Target, a SET domain-containing protein from Gammaproteobacteria: MLLVAHYVDRSPIEGLGLYCARDLRAGEPVYRYDWRFVMVMSDAEVRALPEPMRESVLRYSFRGRGEARLTGAMYYCADDSRYMNHADQPSTLWIAERNEYVAARDLPAGSELTCDYRDFCEPEDCEFELR

Starting binder, an antibody Fv, with residues numbered sequentially along each chain shown: VH: QVQLVQSGAEVKKPGESLKISCKGSGYDLTYSWYGWVRQKPGKGLEWVGIIYIDDSFIRYSPSFQGLVTFSADKSSSTAYLQWSSLQASDTAIYYCARLQQGFGYTYIDVWGQGTTVTVSS VL: QSVLTQPPSASGTPGQRVTISCSGGSSNIGILGRNWYQQLPATAPKLLIYNANTRPSGVSDRFSGSKSGTSASLAISGLQSVDEADYFCAALLINGFEILFGGGTKLTVL

Predicted complex (target, then binder):
């Protein structure tokens, strides 16, 4: 779940992006994993969804990495965190011991919140280009 | 470094109420999911349910719904397990547990030492 | 419902490698991860393996885990008398809050 004031807008990276609505300090928690706000679905459940919802799930979900990927499930963030784009030098960093993304540096209001998709996707599952 | 310290053993009669505690220490545990696990004498582990310390969001396992009550004190990082009317079948060791959660995983990373509850006439 | 099935007992001699199985039902797409807990006599359980194959800090590398589909295994190499304990596998149900425990395996070191 997102922990900071935010908004969704068009992104120069891809499609829609996530933006902070206030200044963030380096190390400030931005996102914390919470099972209540992450939908877990099988391939069969996703295929059974109405077309608009199926498109959204296929676009914004991920299969996880390592053990998480071995479950065969799809993970769909039920909040605006699903709009967080990938960056090689992201504005947020994963802190495994806390299950959080934190601000990688001081971020003025209007900064795009980005993460490294390799934190939760295997390289073969990532839809971004490494250019 | 996280520790869970539970209240001491309890000997009760059927029909009496009881509240046992689990105090967390070590790190900021405000945003921690706590769970309770029952182990009857000579038996395996049974999941009782989960509580979020920050907002006291609660879910019980279906077999425990209506049998126990969870509560928490956010300021002291303490979770509570409570019975309004104990039965002999509630005789067990009750463990508190801290959950680690992430995308596609949940596990108990810290266990309390257990609280032995004995309910007898 | 969802069930994790373990053999009720296992045994080995010191130095041997022992494997404990944990099988889920075929309909349990809602089993997330596979974890193992060791319960020594008269003690609280402790985490031994999480996410099928990961050891937390302080757990001996004699313990290893694996998973294939709905089946998981705990292996103990170089068996020692101190390994005599109950071993429980566990998974999270897809409802996000229930931990499903296996029935446990009592390991005897001969």
């Amino acid at each position: 779940m997102l922990l900071v004031a935010h908004y969704v807008d068009r992104s120069p990276i891809e499609g829609l992006g996530l933006y902070c609505a206030r200044d963030l300090r380096a190390g400030e928690p931005v996102y914390r994993y919470d099972w209540r706000f992450v939908m877990v679905m099988s391939d069969a459940e996703v295929r059974a969804l109405p077309e608009p919802m199926r498109e959204s799930v296929l676009r914004y979900s991920f299969r996880g990495r390592g053990e998480a990927r071995l479950t065969g499930a799809m993970y769909y963030c039920a909040d605006d965190s699903r709009y967080m784009n990938h960056a090689d030098q992201p504005s947020t960093l994963w802190i495994a011991e806390r299950n959080e993304y934190v601000a990688a540096r001081d971020l003025p209001a209007g900064s795009e919140l980005t993460c490294d998709y390799r934190d939760f996707c295997e390289p073969e599952d990532c839809e971004f280009e490494l250019r | 470094q996280v520790q869970l310290v539970q209240s001491g053993a309890e000997v009760k009669k059927p029909g009496e109420s009881l509240k046992i505690s689990c105090k967390g220490s070590g790190y900021d545990l405000t945003y921690s999911w706590y769970g309770w696990v029952r182990q009857k004498p000579g038996k395996g582990l049974e999941w009782v349910g989960i509580i979020y310390i920050d907002d006291s969001f609660i879910r019980y396992s279906p077999s425990f719904q209506g049998l126990v009550t969870f509560s928490a004190d956010k300021s002291s990082s303490t979770a509570y397990l409570q019975w309004s009317s104990l039965q002999a079948s509630d005789t067990a060791i009750y463990y508190c547990a801290r959950l680690q959660q992430g995308f596609g995983y949940t596990y108990i990373d810290v266990w309390g030492q257990g609280t032995t509850v004995t309910v007898s006439s | 419902q969802s069930v994790l099935t373990q053999p009720p007992s296992a045994s080995g001699t010191p130095g041997q490698r022992v494997t404990i199985s944990c099988s889920g039902g075929s309909s349990n797409i809602g089993i997330l991860g596979r974890n193992w807990y060791q319960q020594l006599p008269a003690t609280a359980p402790k985490l031994l393996i999480y996410n099928a194959n990961t050891r937390p800090s302080g757990v001996s590398d004699r313990f290893s885990g694996s998973k294939s589909g709905t089946s998981a295994s705990l292996a103990i190499s170089g068996l020692q008398s101190v390994d005599e304990a109950d071993y429980f596998c566990a998974a999270l149900l897809i409802n996000g809050f229930e931990i499903l425990f296996g029935g446990g395996t009592k390991l005897t070191v001969l």

Everything here is computed, not measured: a structure-prediction model's judgement of the interface, not an assay, decided each outcome.

Here's my read on the first mutation, arginine in place of light-chain Asn95: probably a gain in affinity. Asn95, in CDR-L3, had only brushed the target's Trp35. Arg95 formed a salt bridge with the target's Glu45, and its side chain hydrogen-bonded to the backbone of the target's Val40. The likely reason is charge: arginine is positive and Glu45 negative. Arg95 was carried forward into the running best.

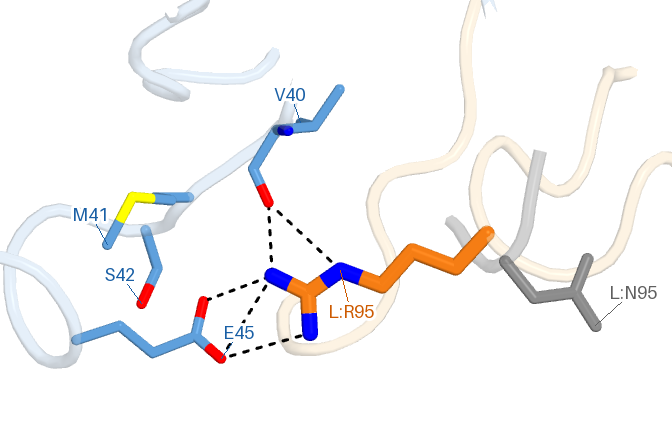
Close-up of arginine in place of light-chain Asn95, with the old side chain in gray, the new one in orange and the target's Val40, Met41, Ser42 and Glu45 in blue. These views use one predicted model apiece and draw its polar contacts as dashes; the text follows the consensus of the predictions, so the two can differ.

With tryptophan in place of heavy-chain Asp28, the binder appeared to match the running best. Asp28, in CDR-H1, had paired with the target's Arg98 in a salt bridge; Trp28 made no lasting contact with the target. Elsewhere, the side chain of heavy-chain Gln101 picked up a hydrogen bond to the backbone of the target's Trp35. My inference is that the Arg98 salt bridge contributed little to the predicted binding. The running best kept Asp28.

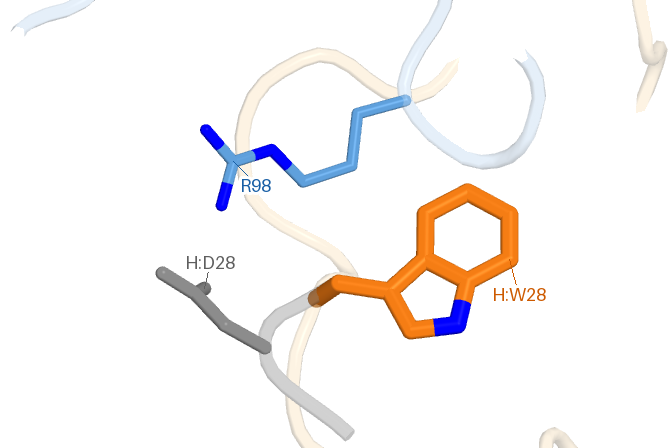
Close-up of tryptophan in place of heavy-chain Asp28, with the target's Arg98.

The next mutant paired phenylalanine in place of heavy-chain Trp33 with leucine in place of light-chain Ile31. For this binder, the pair was predicted to hinder binding. In CDR-H1, Phe33 still lay against the target's Trp35 and Arg36, as Trp33 had. In CDR-L1, neither Ile31 nor Leu31 held a steady contact. Heavy-chain Tyr52 even gained packing on Arg36, and Gln101 a hydrogen bond to the backbone of Trp35. The contacts therefore don't explain the loss, and neither mutation can be singled out. Both were dropped.

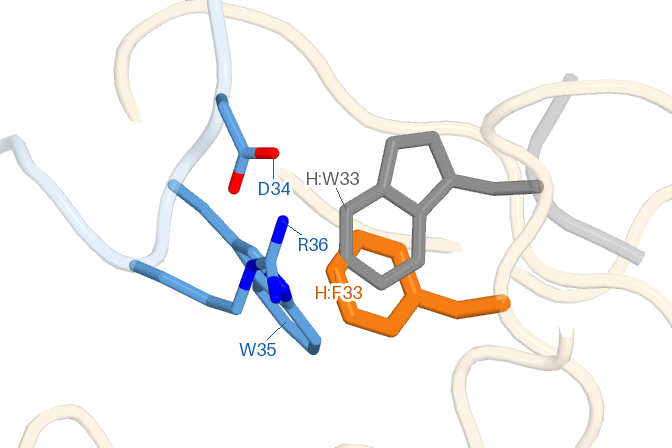
Close-up of phenylalanine in place of heavy-chain Trp33, with the target's Asp34, Trp35 and Arg36.

Three mutations came next: phenylalanine in place of heavy-chain Trp33, isoleucine in place of heavy-chain Phe103, and asparagine in place of light-chain Arg95. Their combined binding outlook was likely negative. In the running best, Trp33 covered the target's Trp35 and Arg36, Phe103 in CDR-H3 sat against Tyr31, Tyr33 and Phe62, and Arg95 held Glu45 and the backbone of Val40. The mutant's interface was not predicted reliably enough to read its new contacts. Losing arginine's charge opposite Glu45 is a plausible contributor, but this mutant could not isolate it. The running best stood.

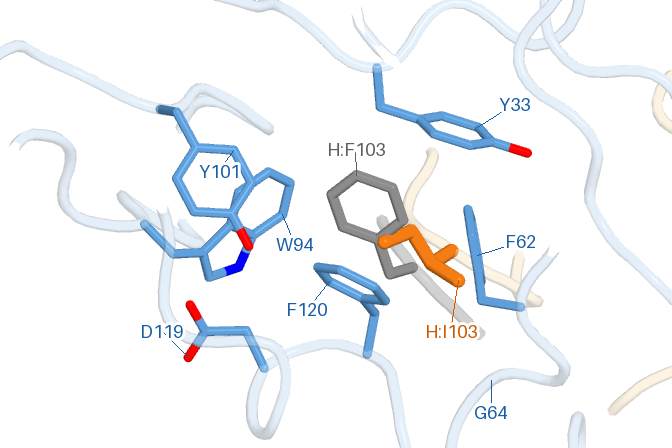
Close-up of isoleucine in place of heavy-chain Phe103, with target residues including Tyr33, Phe62 and Phe120.

Here's my read on phenylalanine in place of heavy-chain Trp33 together with isoleucine in place of heavy-chain Phe103, this time with light-chain Arg95 kept: probably no real difference. Phe33 held Trp35 and Arg36 and also reached Asp34. Ile103 gave up Tyr31 but kept Tyr33 and Phe62, and added Tyr75 and Phe120. Set beside the previous mutant, which differed only in having Asn95, this suggests that Arg95 was worth keeping. Neither heavy-chain mutation was carried forward.

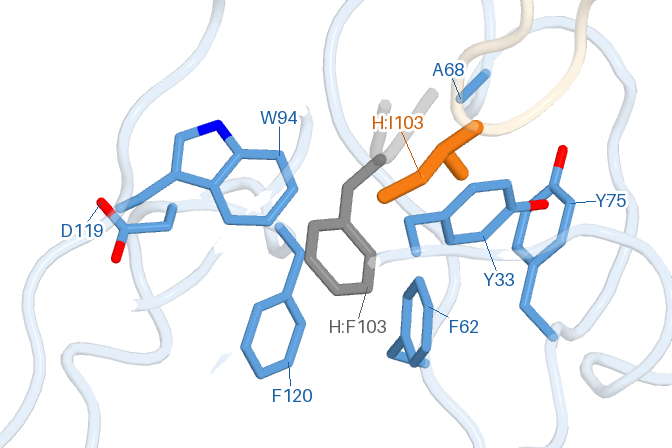
Close-up of isoleucine in place of heavy-chain Phe103, with target residues including Tyr33, Phe62, Tyr75 and Phe120.

With asparagine in place of heavy-chain Asp55 and glutamate in place of heavy-chain Gln101, the binder appeared to underperform the running best by a large margin. Asp55, in CDR-H2, had formed a salt bridge with the target's Arg36. Gln101, in CDR-H3, had packed on Tyr33 and Trp35, while its backbone hydrogen-bonded to Asn99. The mutant's pose was too uncertain to show what replaced them. Asparagine has no charge to offer Arg36, which may be part of the problem, but the two changes were not separated. Asp55 and Gln101 both stayed.

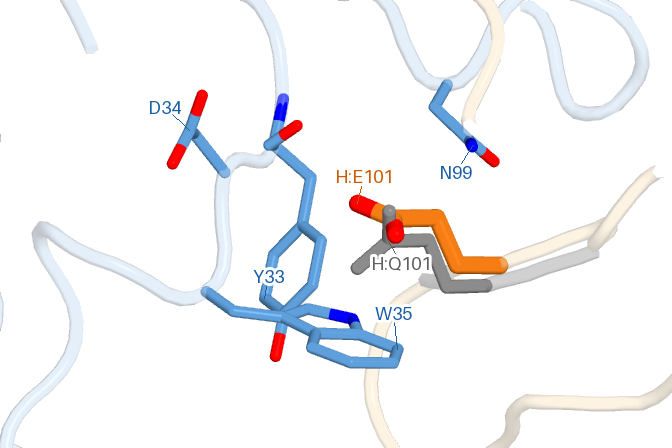
Close-up of glutamate in place of heavy-chain Gln101, with the target's Tyr33, Asp34, Trp35 and Asn99.

The next mutant combined isoleucine in place of heavy-chain Phe103 with asparagine in place of light-chain Ala52. For this binder, the pair was predicted to help binding. Ile103 lost Tyr31 but kept Tyr33 and Phe62 and gained Tyr75. In CDR-L2, Ala52 had only grazed the target's Glu67, whereas Asn52 hydrogen-bonded to it. A polar side chain can do that and alanine's cannot, which may have helped, though the gain belongs to the pair. Both mutations joined the running best.

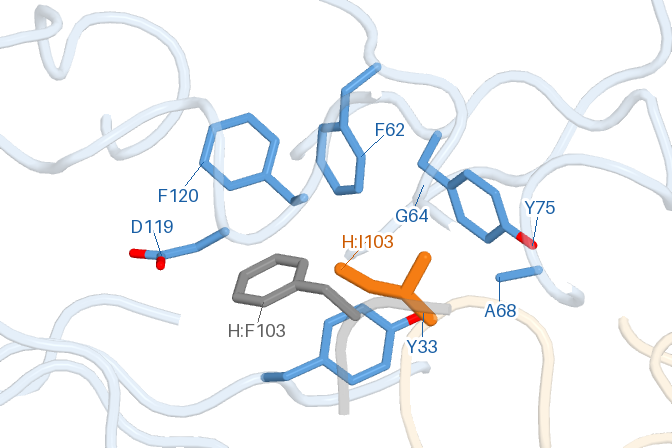
Close-up of isoleucine in place of heavy-chain Phe103, with target residues including Tyr33, Phe62 and Tyr75.

Asparagine in place of light-chain Arg95 was then tried alone, and its binding outlook was likely strongly negative. The salt bridge with Glu45 and the hydrogen bond to the backbone of Val40 both disappeared, and Asn95 found no steady partner. Light-chain Ile31 gained packing on Ser42, evidently without making up the difference. As a single change, this pointed directly at Arg95, and the missing positive charge is the simplest explanation. Arg95 remained.

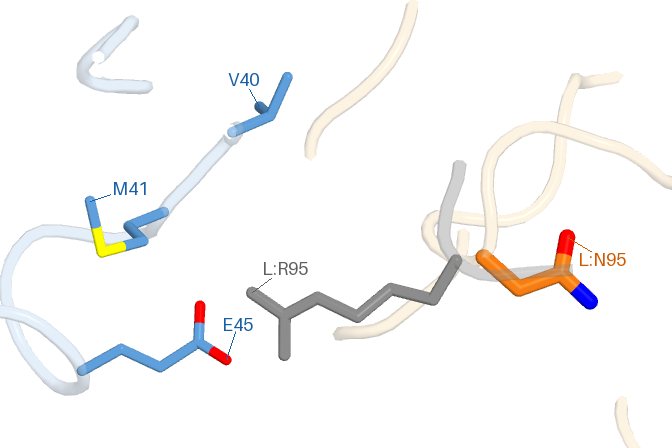
Close-up of asparagine in place of light-chain Arg95, with the target's Val40, Met41 and Glu45.

Here's my read on tyrosine in place of heavy-chain Trp33, leucine in place of light-chain Ile31 and phenylalanine in place of light-chain Leu92: probably a gain in affinity. Tyr33 stayed against Trp35 and Arg36 while adding packing and a hydrogen bond to Asp34. Leu31 now touched Ser42, and its backbone hydrogen-bonded to Thr71. Phe92, in CDR-L3, covered Trp35 just as Leu92 had. Gln101 also engaged Asp34, while heavy-chain Tyr52 let go of Arg36. Tyrosine's mix of aromatic ring and polar hydroxyl may suit this spot, but credit is shared. All three were carried forward.

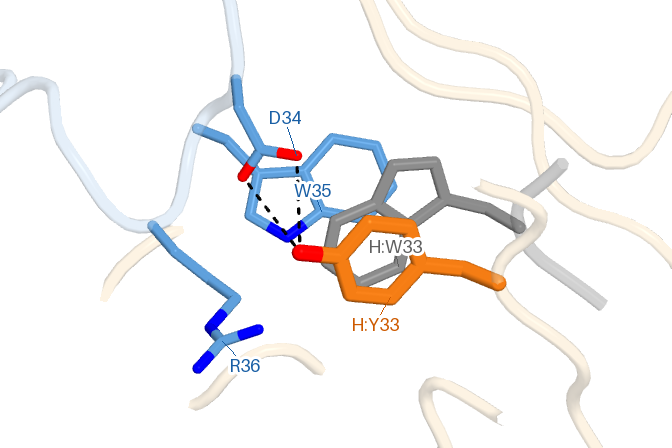
Close-up of tyrosine in place of heavy-chain Trp33, with the target's Asp34, Trp35 and Arg36.

With isoleucine in place of heavy-chain Tyr52 and glutamate in place of light-chain Asn52, the binder appeared to underperform the running best. Ile52, in CDR-H2, packed on Arg36 more firmly than Tyr52 had. Glu52 still lay against the target's Glu67 but lost the hydrogen bond. Two negative side chains side by side probably repel, a likely but unisolated cause. Gln101 also exchanged its hydrogen bond to Asp34 for one to the backbone of Tyr33. Neither mutation was kept.

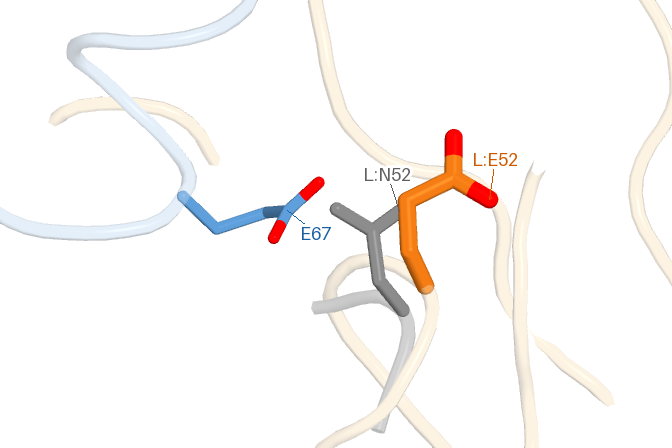
Close-up of glutamate in place of light-chain Asn52, with the target's Glu67.

For this binder, tyrosine in place of heavy-chain Ile50 was predicted to be binding-neutral. Both side chains, in CDR-H2, packed on the target's Trp35; light-chain Phe97 lost its contact with Arg36. Isoleucine and tyrosine both offer nonpolar surface, which may be why the swap mattered so little. Ile50 stayed.

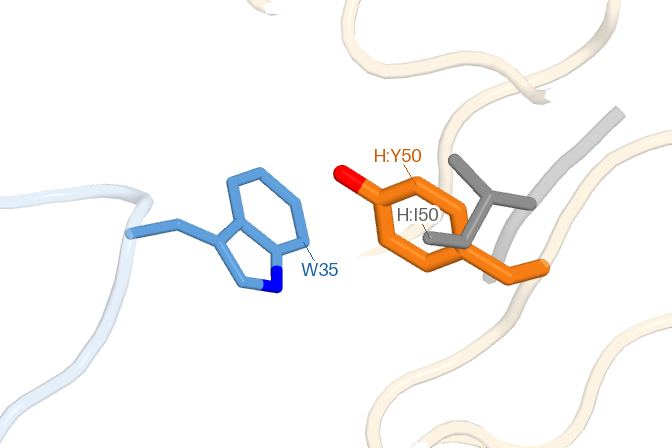
Close-up of tyrosine in place of heavy-chain Ile50, with the target's Trp35.

The next mutant carried tryptophan in place of heavy-chain Phe57, valine in place of heavy-chain Thr106 and valine in place of light-chain Phe92. Its binding outlook was likely positive. Trp57, in CDR-H2, rested on Arg36 as Phe57 had, and Val106, in CDR-H3, kept Thr106's contact with Trp35. Val92 merely skimmed Trp35, where Phe92 had packed. Elsewhere, Gln101 swapped its hydrogen bond to Asp34 for one to the backbone of Tyr33, light-chain Leu31 reached Ala73, and light-chain Leu32 reached Tyr75. The contacts at the mutated positions don't account for the gain, and no single change earned it. All three joined the running best.

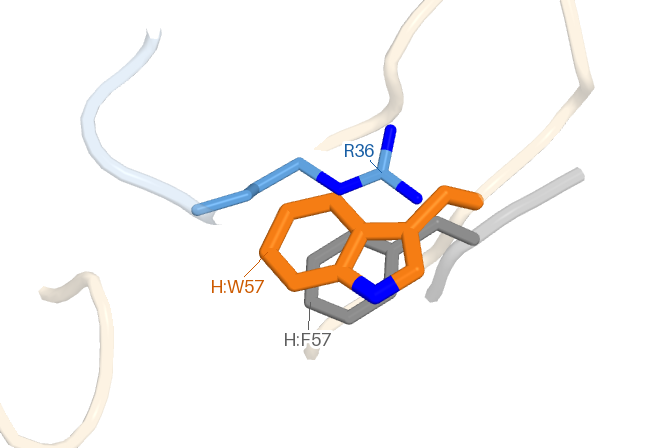
Close-up of tryptophan in place of heavy-chain Phe57, with the target's Arg36.

Here's my read on methionine in place of heavy-chain Val106, isoleucine in place of light-chain Arg95 and valine in place of light-chain Phe97: probably a large loss in affinity. Met106 still packed on Trp35. Ile95 lost both Glu45 and the backbone of Val40, and Val97 kept Trp35 but not Arg36. Heavy-chain Tyr31 also lost its hydrogen bond to Arg32. Uncharged isoleucine cannot pair with Glu45, a probable contributor given how asparagine fared there; the other two shares are unknown. None was kept.

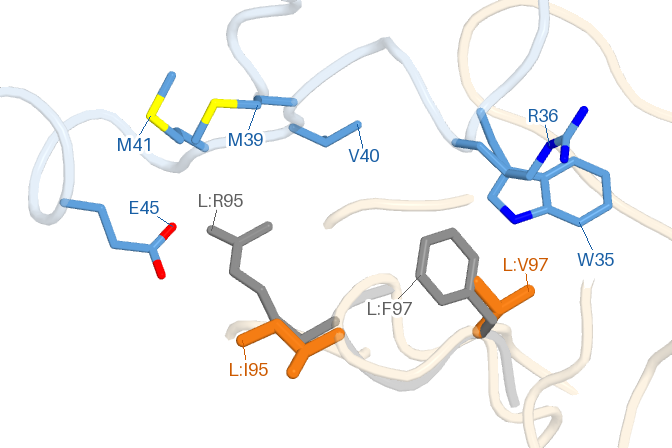
Close-up of isoleucine in place of light-chain Arg95 and valine in place of light-chain Phe97, with target residues including Trp35, Arg36, Val40 and Glu45.

With histidine in place of heavy-chain Tyr31, tyrosine in place of heavy-chain Gly104 and serine in place of light-chain Gly30, the binder appeared to underperform the running best. His31 preserved the packing and hydrogen bond to Arg32, and Ser30 brushed Thr71 just as Gly30 had. In CDR-H3, Tyr104 gained packing on Gly64, Ala68, Tyr75 and Phe120, but the Gly104 backbone hydrogen bond to Tyr75 was gone. Gln101 also lost its hydrogen bond to the backbone of Tyr33. Tyrosine's bulk may have disturbed the loop, though the trio was not separated. All three were dropped.

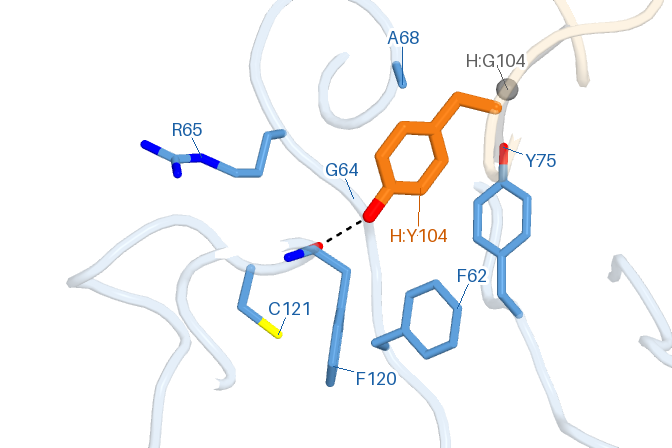
Close-up of tyrosine in place of heavy-chain Gly104, with target residues including Gly64, Ala68, Tyr75 and Phe120.

Next came glutamine in place of heavy-chain Trp57, tyrosine in place of heavy-chain Val106 and valine in place of light-chain Leu31. For this binder, the trio was predicted to hinder binding badly. Gln57 replaced packing on Arg36 with a hydrogen bond, and Tyr106 still covered Trp35. Val31 kept Ala73 but lost Ser42 and the backbone hydrogen bond to Thr71. Heavy-chain Tyr31 and Gln101 each lost a hydrogen bond too. Valine's shorter side chain may explain the lost Ser42 contact, but not how the overall loss divides. The running best was unchanged.

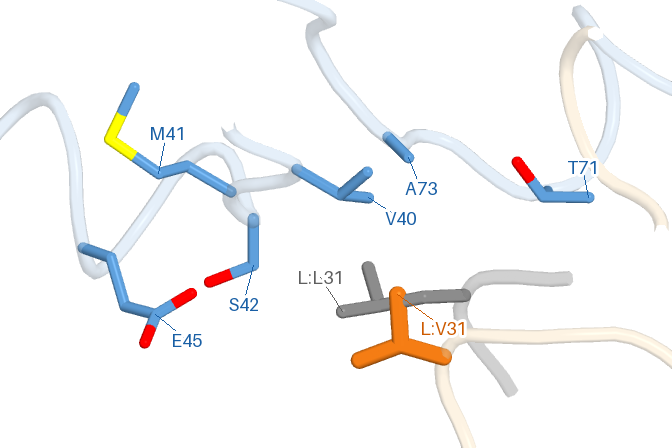
Close-up of valine in place of light-chain Leu31, with target residues including Ser42, Thr71 and Ala73.

Alanine in place of heavy-chain Gly102 was combined with aspartate in place of light-chain Val92, and the pair's binding outlook was likely strongly negative. Ala102 still grazed Tyr33 but no longer Asn99, and Asp92 lost Val92's light touch on Trp35. Light-chain Ile29 gained Val40, Met41 and Ser42, yet hydrogen bonds from heavy-chain Tyr31, Gln101 and Gly104 vanished. A charged side chain probably fits poorly beside Trp35, but alanine's part is unresolved. Neither was kept.

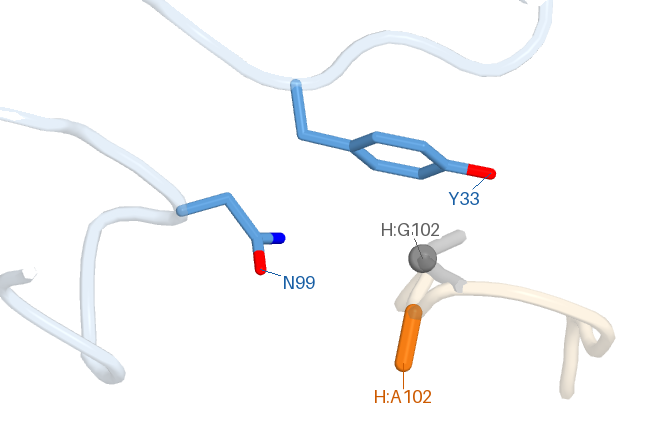
Close-up of alanine in place of heavy-chain Gly102, with the target's Tyr33 and Asn99.

Here's my read on tryptophan in place of heavy-chain Tyr33, phenylalanine in place of heavy-chain Trp57 and methionine in place of light-chain Phe97: probably no real difference. Trp33 gave up Asp34 but held Trp35 and Arg36; Phe57 stayed on Arg36, and Met97 on both Trp35 and Arg36. Nonpolar contact was largely preserved, which may be why the outcome barely moved. The running best kept Tyr33, Trp57 and Phe97.

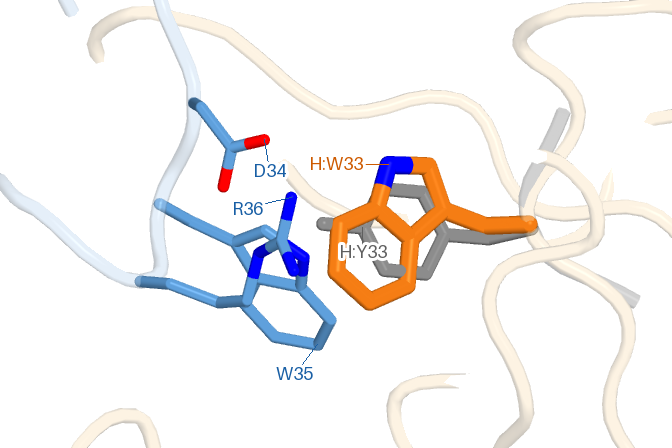
Close-up of tryptophan in place of heavy-chain Tyr33, with the target's Asp34, Trp35 and Arg36.

The overall best was therefore the mutant that introduced Trp57, Val106 and light-chain Val92, on top of heavy-chain Tyr33 and Ile103 and light-chain Leu31, Asn52 and Arg95. It was predicted to be far better than the starting binder: VH: QVQLVQSGAEVKKPGESLKISCKGSGYDLTYSYYGWVRQKPGKGLEWVGIIYIDDSWIRYSPSFQGLVTFSADKSSSTAYLQWSSLQASDTAIYYCARLQQGIGYVYIDVWGQGTTVTVSS VL: QSVLTQPPSASGTPGQRVTISCSGGSSNIGLLGRNWYQQLPATAPKLLIYNNNTRPSGVSDRFSGSKSGTSASLAISGLQSVDEADYFCAAVLIRGFEILFGGGTKLTVL

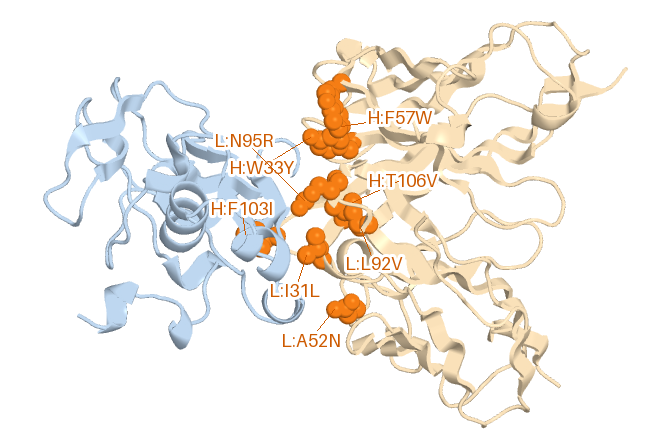
The whole final complex, with the target in pale blue, the binder in pale orange and the side chains that differ from the start as orange spheres.

What this target wanted, as far as the predictions go, was first a positive charge at light-chain 95, facing Glu45. That was the best-supported lesson, since arginine helped alone and its removal alone hurt badly. Around Trp35 and Arg36, the predictions favored an aromatic residue at heavy-chain 33 and 57, and nonpolar side chains at heavy-chain 50 and 106 and light-chain 97. Light-chain 92 accepted leucine, phenylalanine or valine, while aspartate appeared only in a much weaker pair.

Heavy-chain Asp55, opposite Arg36, and Gln101, near Tyr33, Trp35 and Asn99, looked worth keeping, though they were only tested together. Isoleucine at heavy-chain 103 suited the patch around Tyr33, Phe62 and Tyr75, and asparagine at light-chain 52 suited Glu67, where a second acid is best avoided. Leucine at light-chain 31 was favored in the final setting. Heavy-chain Gly102 and Gly104 were safest left small, with the caveat that both were changed only alongside other residues. Heavy-chain 28 looked free to vary.